Side-chain requirements of a nanobody against a STAS/SEC14 domain protein

The surface covered by the nanobody is a largely helical patch on a STAS/SEC14 domain-containing protein from Xanthomonadales. One helix presents a tryptophan and a leucine, with small hydroxyl-bearing residues toward one end and an arginine toward the other, and two further helical segments flank it. Structures and outcomes alike are computational predictions, with every effect on binding taken from a computed score rather than an experiment.

Target sequence: MGEASFEVVGDVARFRLTGEQVLESAVQLIADAITRTKEAGLDKLLVDITGIRGIEPPGMSTRLWLMGEWARAGRGHVRTVLVVRREFIDPDRIGVIAGMNSGFISNVFETEPQALDWLLGIRGRDSSKPTSEP

Starting nanobody sequence: QVQLQESGGGLVQPGGSLRLSCAASGLTSDSLLWSWYRQAPGKERELVATTYTGLDFIQYADSVKGRFTISRDNAKNTVSLQMNSLKPEDTAVYYCNLIEFRGPREYNYWGQGTQVTVSS

Backbone model:
């Protein structure tokens, strides 16, 4: 049985999935985490799925589908980075590129430090961003 | 039951244009991967262009880049292929292909094909 956790650390939402997972439910849980991040007034989400089992690396059509689901959930408001095992990374990054072209800013890395560096260390995020604090 | 209806083929002179259209009925999902394929006599079927709903994703075969444009009307569940600057080597039967996603499940549908002939 898989487990899921959602927490906010500073201005970053963090979602983690572990254990046995089914592709459709994992995709939905990540979409829900994106929606939760948006509804909390946050614009940064780190998703760690390095600990999942039972899902094989998806092919191109499945990657387009899941990116479409996540792009719809965020509607361009949530920058999303995934931490995954190496076998899940598309060397051509077709889904990431298609998502970015559609306004879904995302990326994928093997480690949390790399993912956080990308998510937080962006020059465009240091300037006068609109306040999102309630 | 999903059905595809293709239209727009025909005979045209080199340098001319045609617009192919493919409409789907019976869909239960709006997550659709549209493709156009073509098959010339004695050759293997080849991908011409593809697009996915919900993302700004379009790919073309190298042989048609700059001449063909794939477009979609999501409200009508229709994909089109605008073919400009047609050449005799574009002569083929053109097939509409649709992969409908119901969750992660893929359902694959093919049109019957429409002939495009480019001849002087």

Residues are numbered sequentially along each chain, not by an antibody convention. In the starting model, binder D30 in CDR1 forms a salt bridge with target R72. CDR2 lays Y52, L55, D56 and F57 across target L64, W65, M67, G68, A98, N101 and S102, while CDR3 brings F101, G103, P104 and E106 against target L23, E24, S61 and W65. Each design makes one swap in the working design, the best so far, and is compared with it. Swaps always refer to the binder.

(1) G103L adds a side chain to a CDR3 glycine whose backbone hydrogen-bonds to target W65. The design is far inferior by the score, and no reliable binding geometry emerges. The loop may have little room for leucine, or may depend on a backbone shape that glycine adopts more easily.

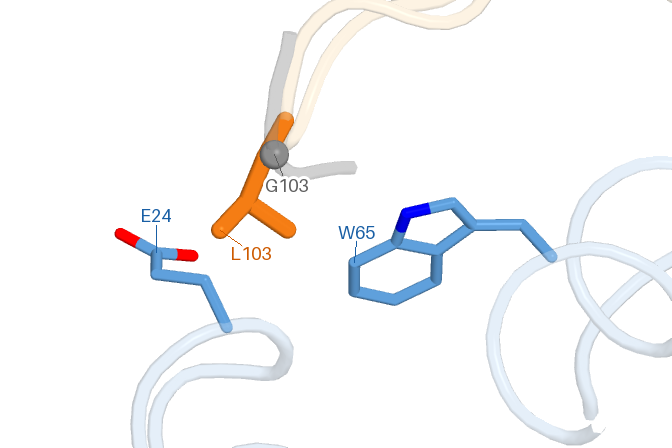
G103L beside target E24 and W65, with the old residue in gray, the new side chain in orange and the target's residues in blue. Here and below, any dashes link polar atoms that lie close in one sampled model; the text follows the consensus of the predictions, so the two can differ.

(2) F101Y adds a hydroxyl to the CDR3 ring that rests against target S61 and W65. The swap is predicted to weaken binding severely, and the nanobody's placement becomes uncertain. Since the ring is retained, the added polarity or length is the likely burden.

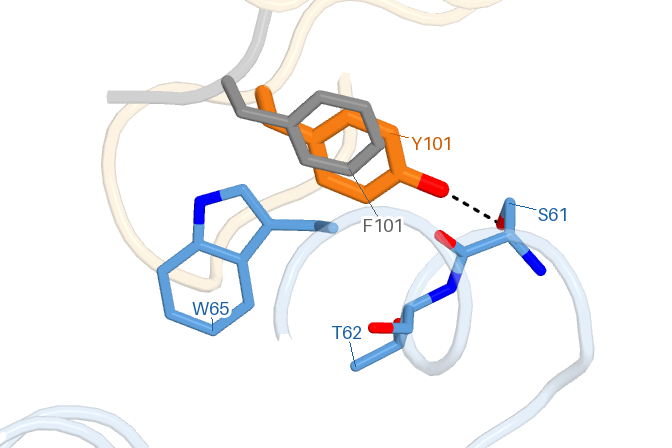
F101Y with target S61, T62 and W65.

(3) F101G removes that same ring from target S61 and W65 altogether. The score is essentially unchanged, and the working design keeps phenylalanine. The glycine makes a backbone hydrogen bond to target S61, binder L33 gains contact with target M60 and S61, and binder I99 also meets S61. Meanwhile, binder G103 loses its bond to target W65, and binder P104 leaves target E24 and W65. The gains appear to offset the losses.

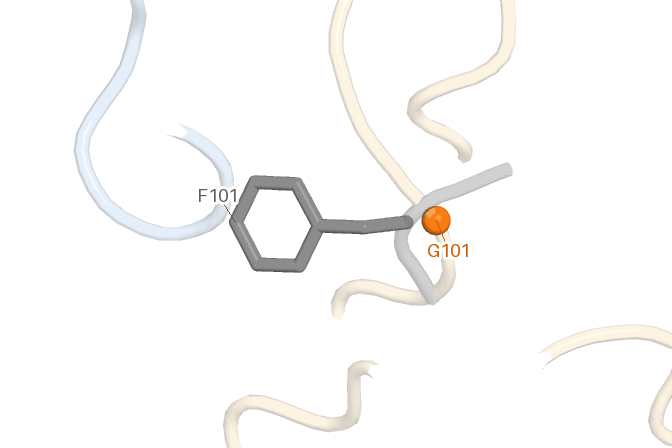
F101G, with the old binder superimposed on the new pose and no target residue near enough to be drawn.

(4) L33M replaces a CDR1 leucine that only grazes target S61 and L64. The design is about level by the score, and the swap is not retained. Methionine sits more fully against both residues, but the cost of ordering its flexible chain may cancel that benefit.

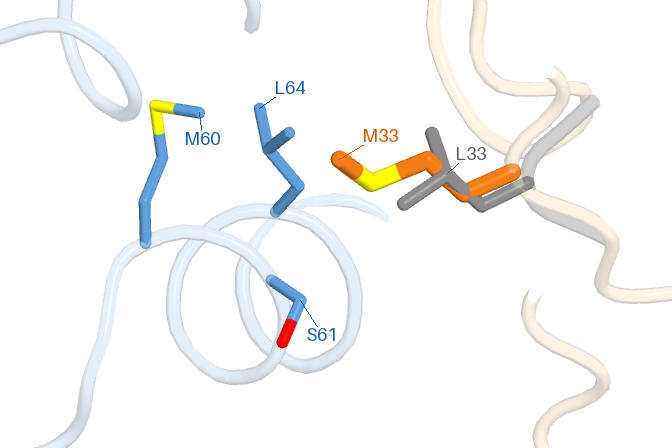
L33M with target M60, S61 and L64.

(5) L55F enlarges a CDR2 leucine nestled among target L64, M67, G68 and A98. The modelled interface deteriorates sharply, leaving no dependable pose. The small glycine and alanine of the target probably form a shallow hollow that accepts leucine but not a broad, rigid ring.

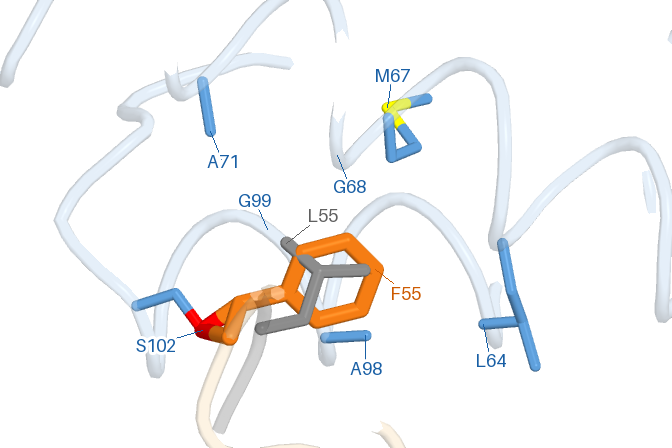
L55F amid target L64, M67, G68, A71, A98, G99 and S102.

(6) G103F puts an aromatic ring on the glycine that bonds through its backbone to target W65. Predicted binding is much weaker, and the complex cannot be modelled with confidence. As with leucine, crowding or a change in loop shape is a plausible cause.

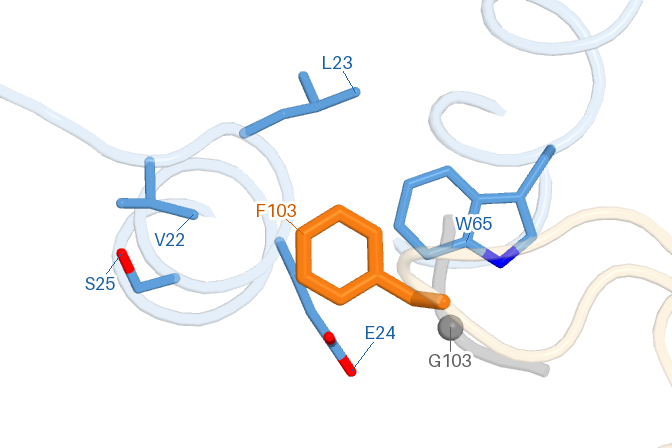
G103F superimposed on the earlier design's pose, near target V22, L23, E24, S25 and W65.

(7) G54F alters a CDR2 glycine that has no consistent contact with the target. The design is inferior by the score, and its pose is unresolved. The contacts offer no explanation, although a bulky ring might disturb neighbouring binder L55.

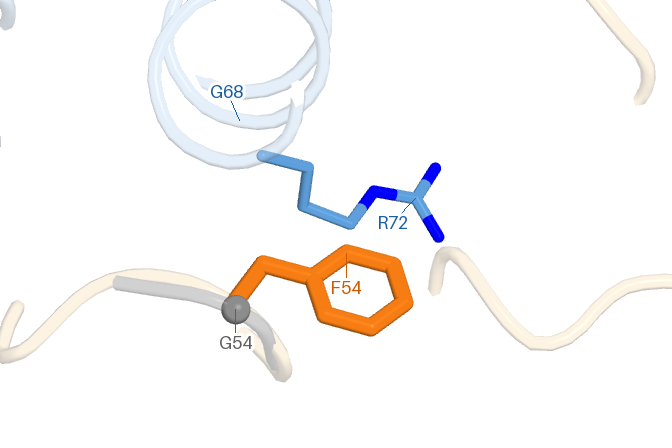
G54F with target G68 and R72.

(8) P104A replaces the CDR3 proline lying against target L23, E24 and W65. The modelled interface improves, and this becomes the working design. Alanine keeps the contacts with target E24 and W65 but gives up L23, while binder L33 now settles against target S61. Releasing the proline's backbone constraint may let the nanobody seat itself more favorably.

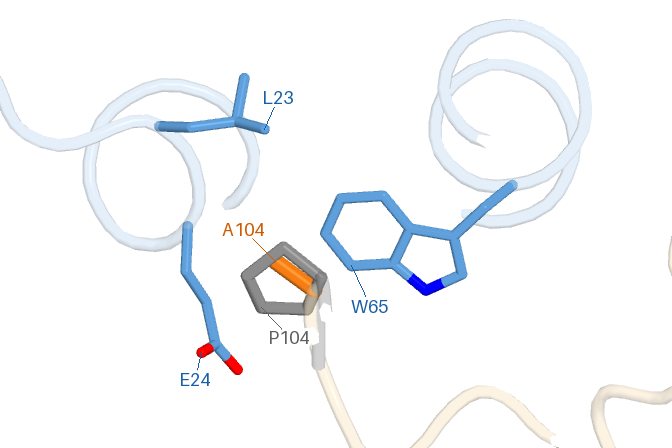
P104A with target L23, E24 and W65.

(9) F101R exchanges the ring on target S61 and W65 for a long, positively charged side chain. By the score, the result is far inferior to the new working design. Arginine touches target T62 and W65 and hydrogen-bonds to T62. Binder L33 also reaches target M60, and binder E106 bonds to the backbone of target T62. However, binder G103 loses its bond to target W65, and binder A104 loses target E24 and W65. Similar losses are tolerated in F101G, so the difficulty of accommodating a bulky charge probably contributes.

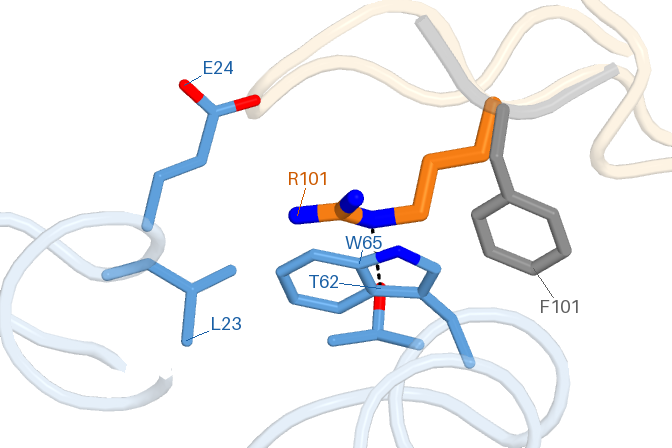
F101R, with the old binder superimposed on the new pose, near target L23, E24, T62 and W65.

(10) Y52L substitutes a smaller aliphatic side chain for the CDR2 tyrosine that spans target L64 and W65. The swap is predicted to weaken binding greatly, and no trustworthy arrangement is found. Hydrophobicity alone seems insufficient here, perhaps because covering both residues takes the reach and flat face of a ring.

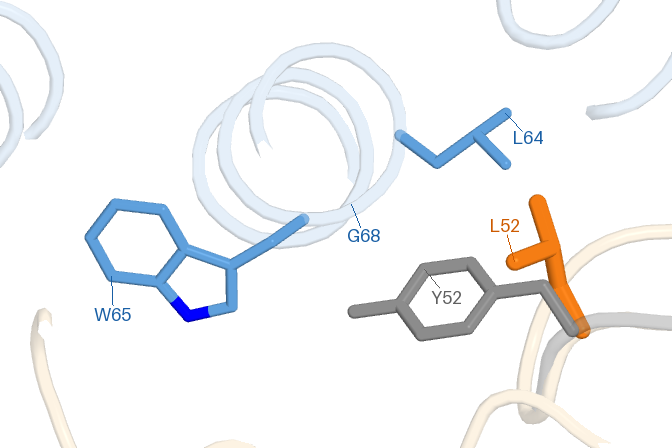
Y52L superimposed on the earlier design's pose, with target L64, W65 and G68.

(11) E106D shortens a CDR3 glutamate that, in the working design, hydrogen-bonds to target S61 and T62. The modelled interface deteriorates badly and loses its well-defined geometry. Because the charge is preserved, reach is the likely issue: one methylene fewer could leave the carboxylate too far from its partners.

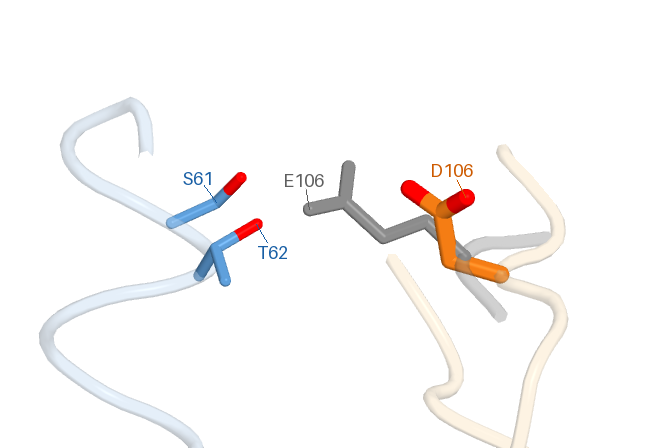
E106D superimposed on the earlier design's pose, with target S61 and T62.

(12) L55S places a small polar residue where leucine contacts target L64, M67, G68 and A98. The design is far inferior by the score, with no settled placement. Serine would presumably leave this nonpolar hollow unfilled. Together with L55F, the result suggests a need for both hydrophobicity and a particular size.

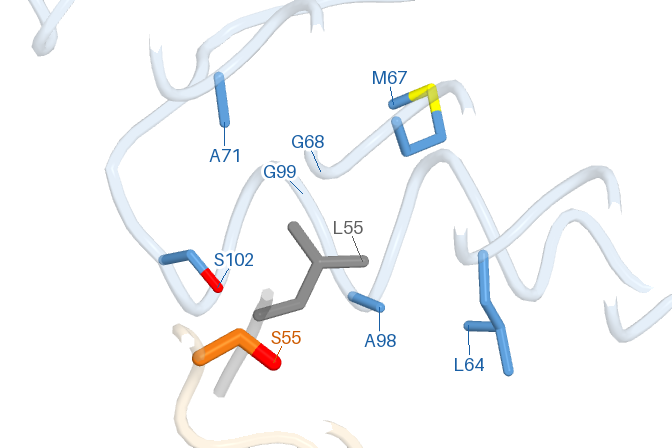
L55S superimposed on the earlier design's pose, amid target L64, M67, G68, A71, A98, G99 and S102.

(13) F101Y again adds a hydroxyl to the ring on target S61 and W65, this time with binder A104 present. Binding is predicted to be much weaker. Here the contacts can be read: tyrosine keeps both and adds a hydrogen bond to the backbone of target S61. They do not explain the decline, though stripping water from the hydroxyl may cost more than the new bond returns.

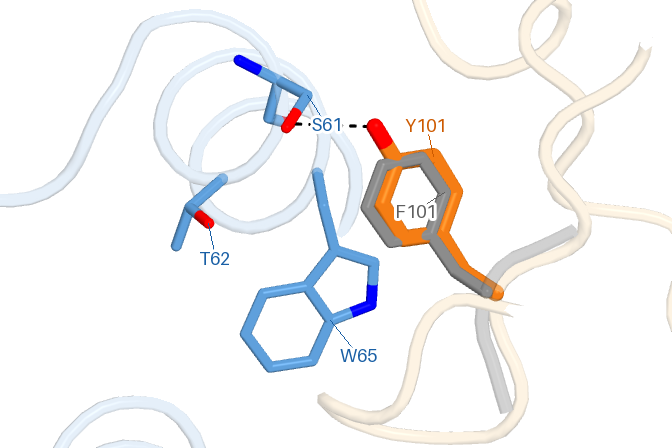
F101Y in the A104 background, with target S61, T62 and W65.

(14) Y52N replaces the tyrosine on target L64 and W65 with a short amide. The design is far inferior by the score, and its binding mode is unclear. With both a polar and an aliphatic replacement faring poorly, loss of the broad aromatic surface is the simplest shared explanation.

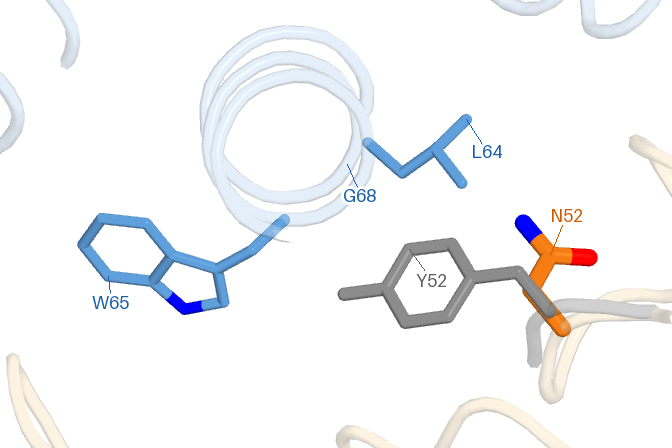
Y52N superimposed on the earlier design's pose, with target L64, W65 and G68.

(15) D56V changes a CDR2 aspartate that lies against target N101 and S102 and makes a backbone hydrogen bond to the latter. The swap is predicted to strengthen binding and joins P104A in the working design. Valine makes the same contacts, including the hydrogen bond, so no new interaction accounts for the gain. A neutral side chain may simply be cheaper to shield from water than a carboxylate without a salt bridge to the target.

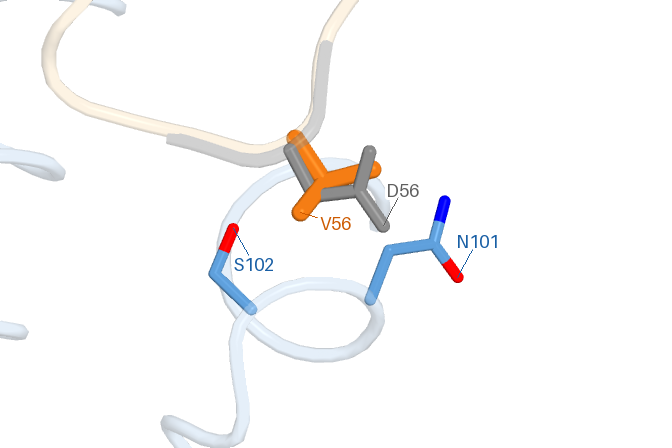
D56V with target N101 and S102.

(16) F101E introduces a negative charge in place of the ring contacting target S61 and W65. The modelled interface deteriorates greatly, and no credible pose remains. Glutamate, arginine and tyrosine all carry polar groups at the end of sizeable side chains, which this site apparently tolerates less well than the absence of a side chain.

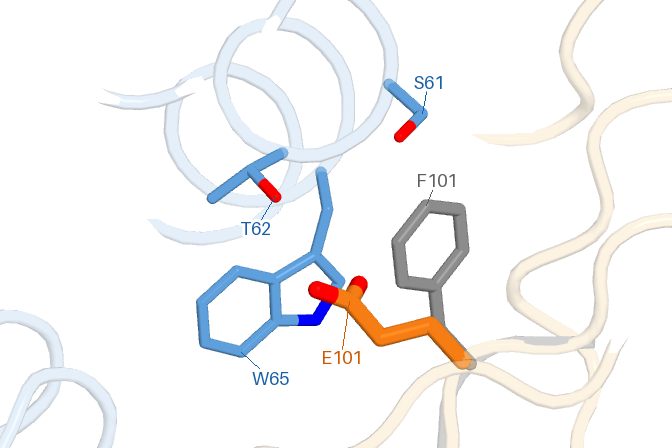
F101E superimposed on the earlier design's pose, with target S61, T62 and W65.

(17) G103V adds a compact, branched side chain to the glycine hydrogen-bonded to target W65. Predicted binding weakens, and glycine stays. Valine preserves the backbone bond and adds contact with target E24 and W65, but binder L33 loses contact with target L64. Making room for a side chain here may shift the nanobody at a cost elsewhere, consistent with the leucine and phenylalanine results.

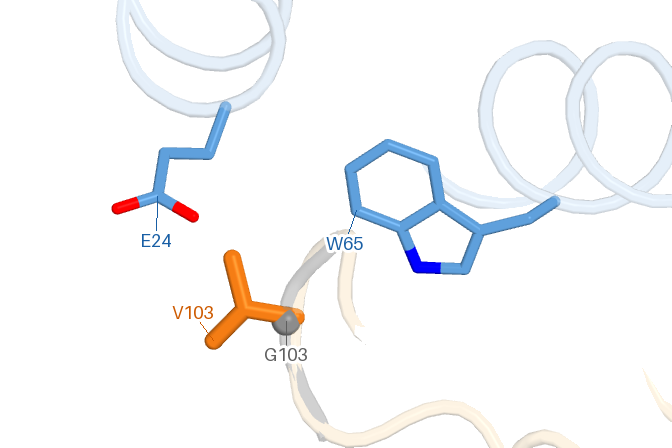
G103V with target E24 and W65.

(18) G54K places a lysine at the CDR2 glycine that now just brushes target G68. The design is superior by the score, and the swap is kept. Lysine lies near target R72, a pairing of like charges that would ordinarily be unfavorable, so the contacts do not explain the improvement. Its flexible, water-compatible chain may be easier to accommodate than the phenylalanine tried earlier, although the backgrounds differ.

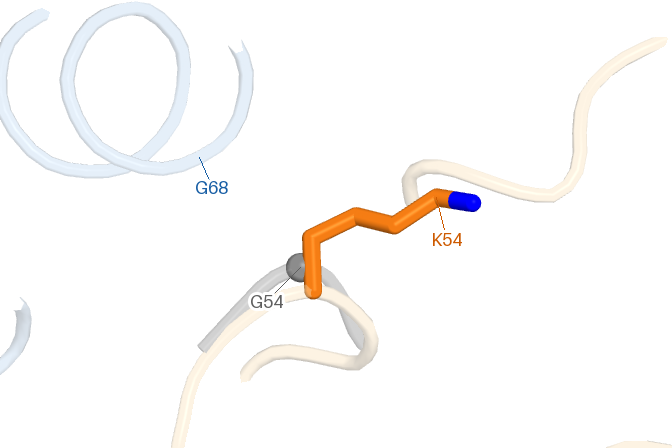
G54K with target G68.

The best design overall is G54K/D56V/P104A. It is far superior to the starting nanobody by the score, and its interface is predicted with confidence.

Final nanobody sequence: QVQLQESGGGLVQPGGSLRLSCAASGLTSDSLLWSWYRQAPGKERELVATTYTKLVFIQYADSVKGRFTISRDNAKNTVSLQMNSLKPEDTAVYYCNLIEFRGAREYNYWGQGTQVTVSS

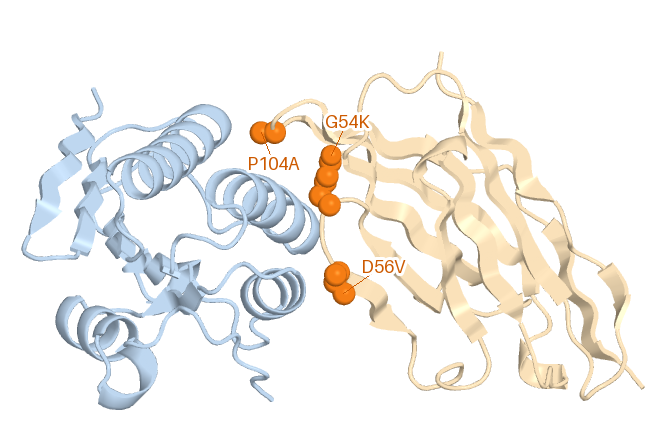
The whole final complex, with the target in pale blue, the binder in pale orange and the side chains of G54K/D56V/P104A as orange spheres.

The predictions favor a binder that covers target L64 and W65 with closely fitted, largely nonpolar side chains. In CDR2, this means an aromatic residue at position 52, a leucine-sized hydrophobe at 55 for the hollow around target G68 and A98, and valine in preference to aspartate at 56. Binder F57 extends the patch over target L64, I94 and A98, but is never varied. In CDR1, leucine and methionine serve about equally at position 33. Lysine is favored at binder position 54, though no attractive contact accounts for it.

In CDR3, the predictions favor phenylalanine at 101, with glycine a comparable alternative in the starting background, along with glycine at 103 for the backbone bond to target W65 and alanine over proline at 104. Binder position 106 appears to need the full length of glutamate to reach target S61 and T62. The binder changes to avoid, by the same predictions, are polar or charged side chains at 101, added bulk at 103, a shorter acid at 106, loss of the ring at 52, phenylalanine at 54, and either an aromatic or a small polar residue at 55.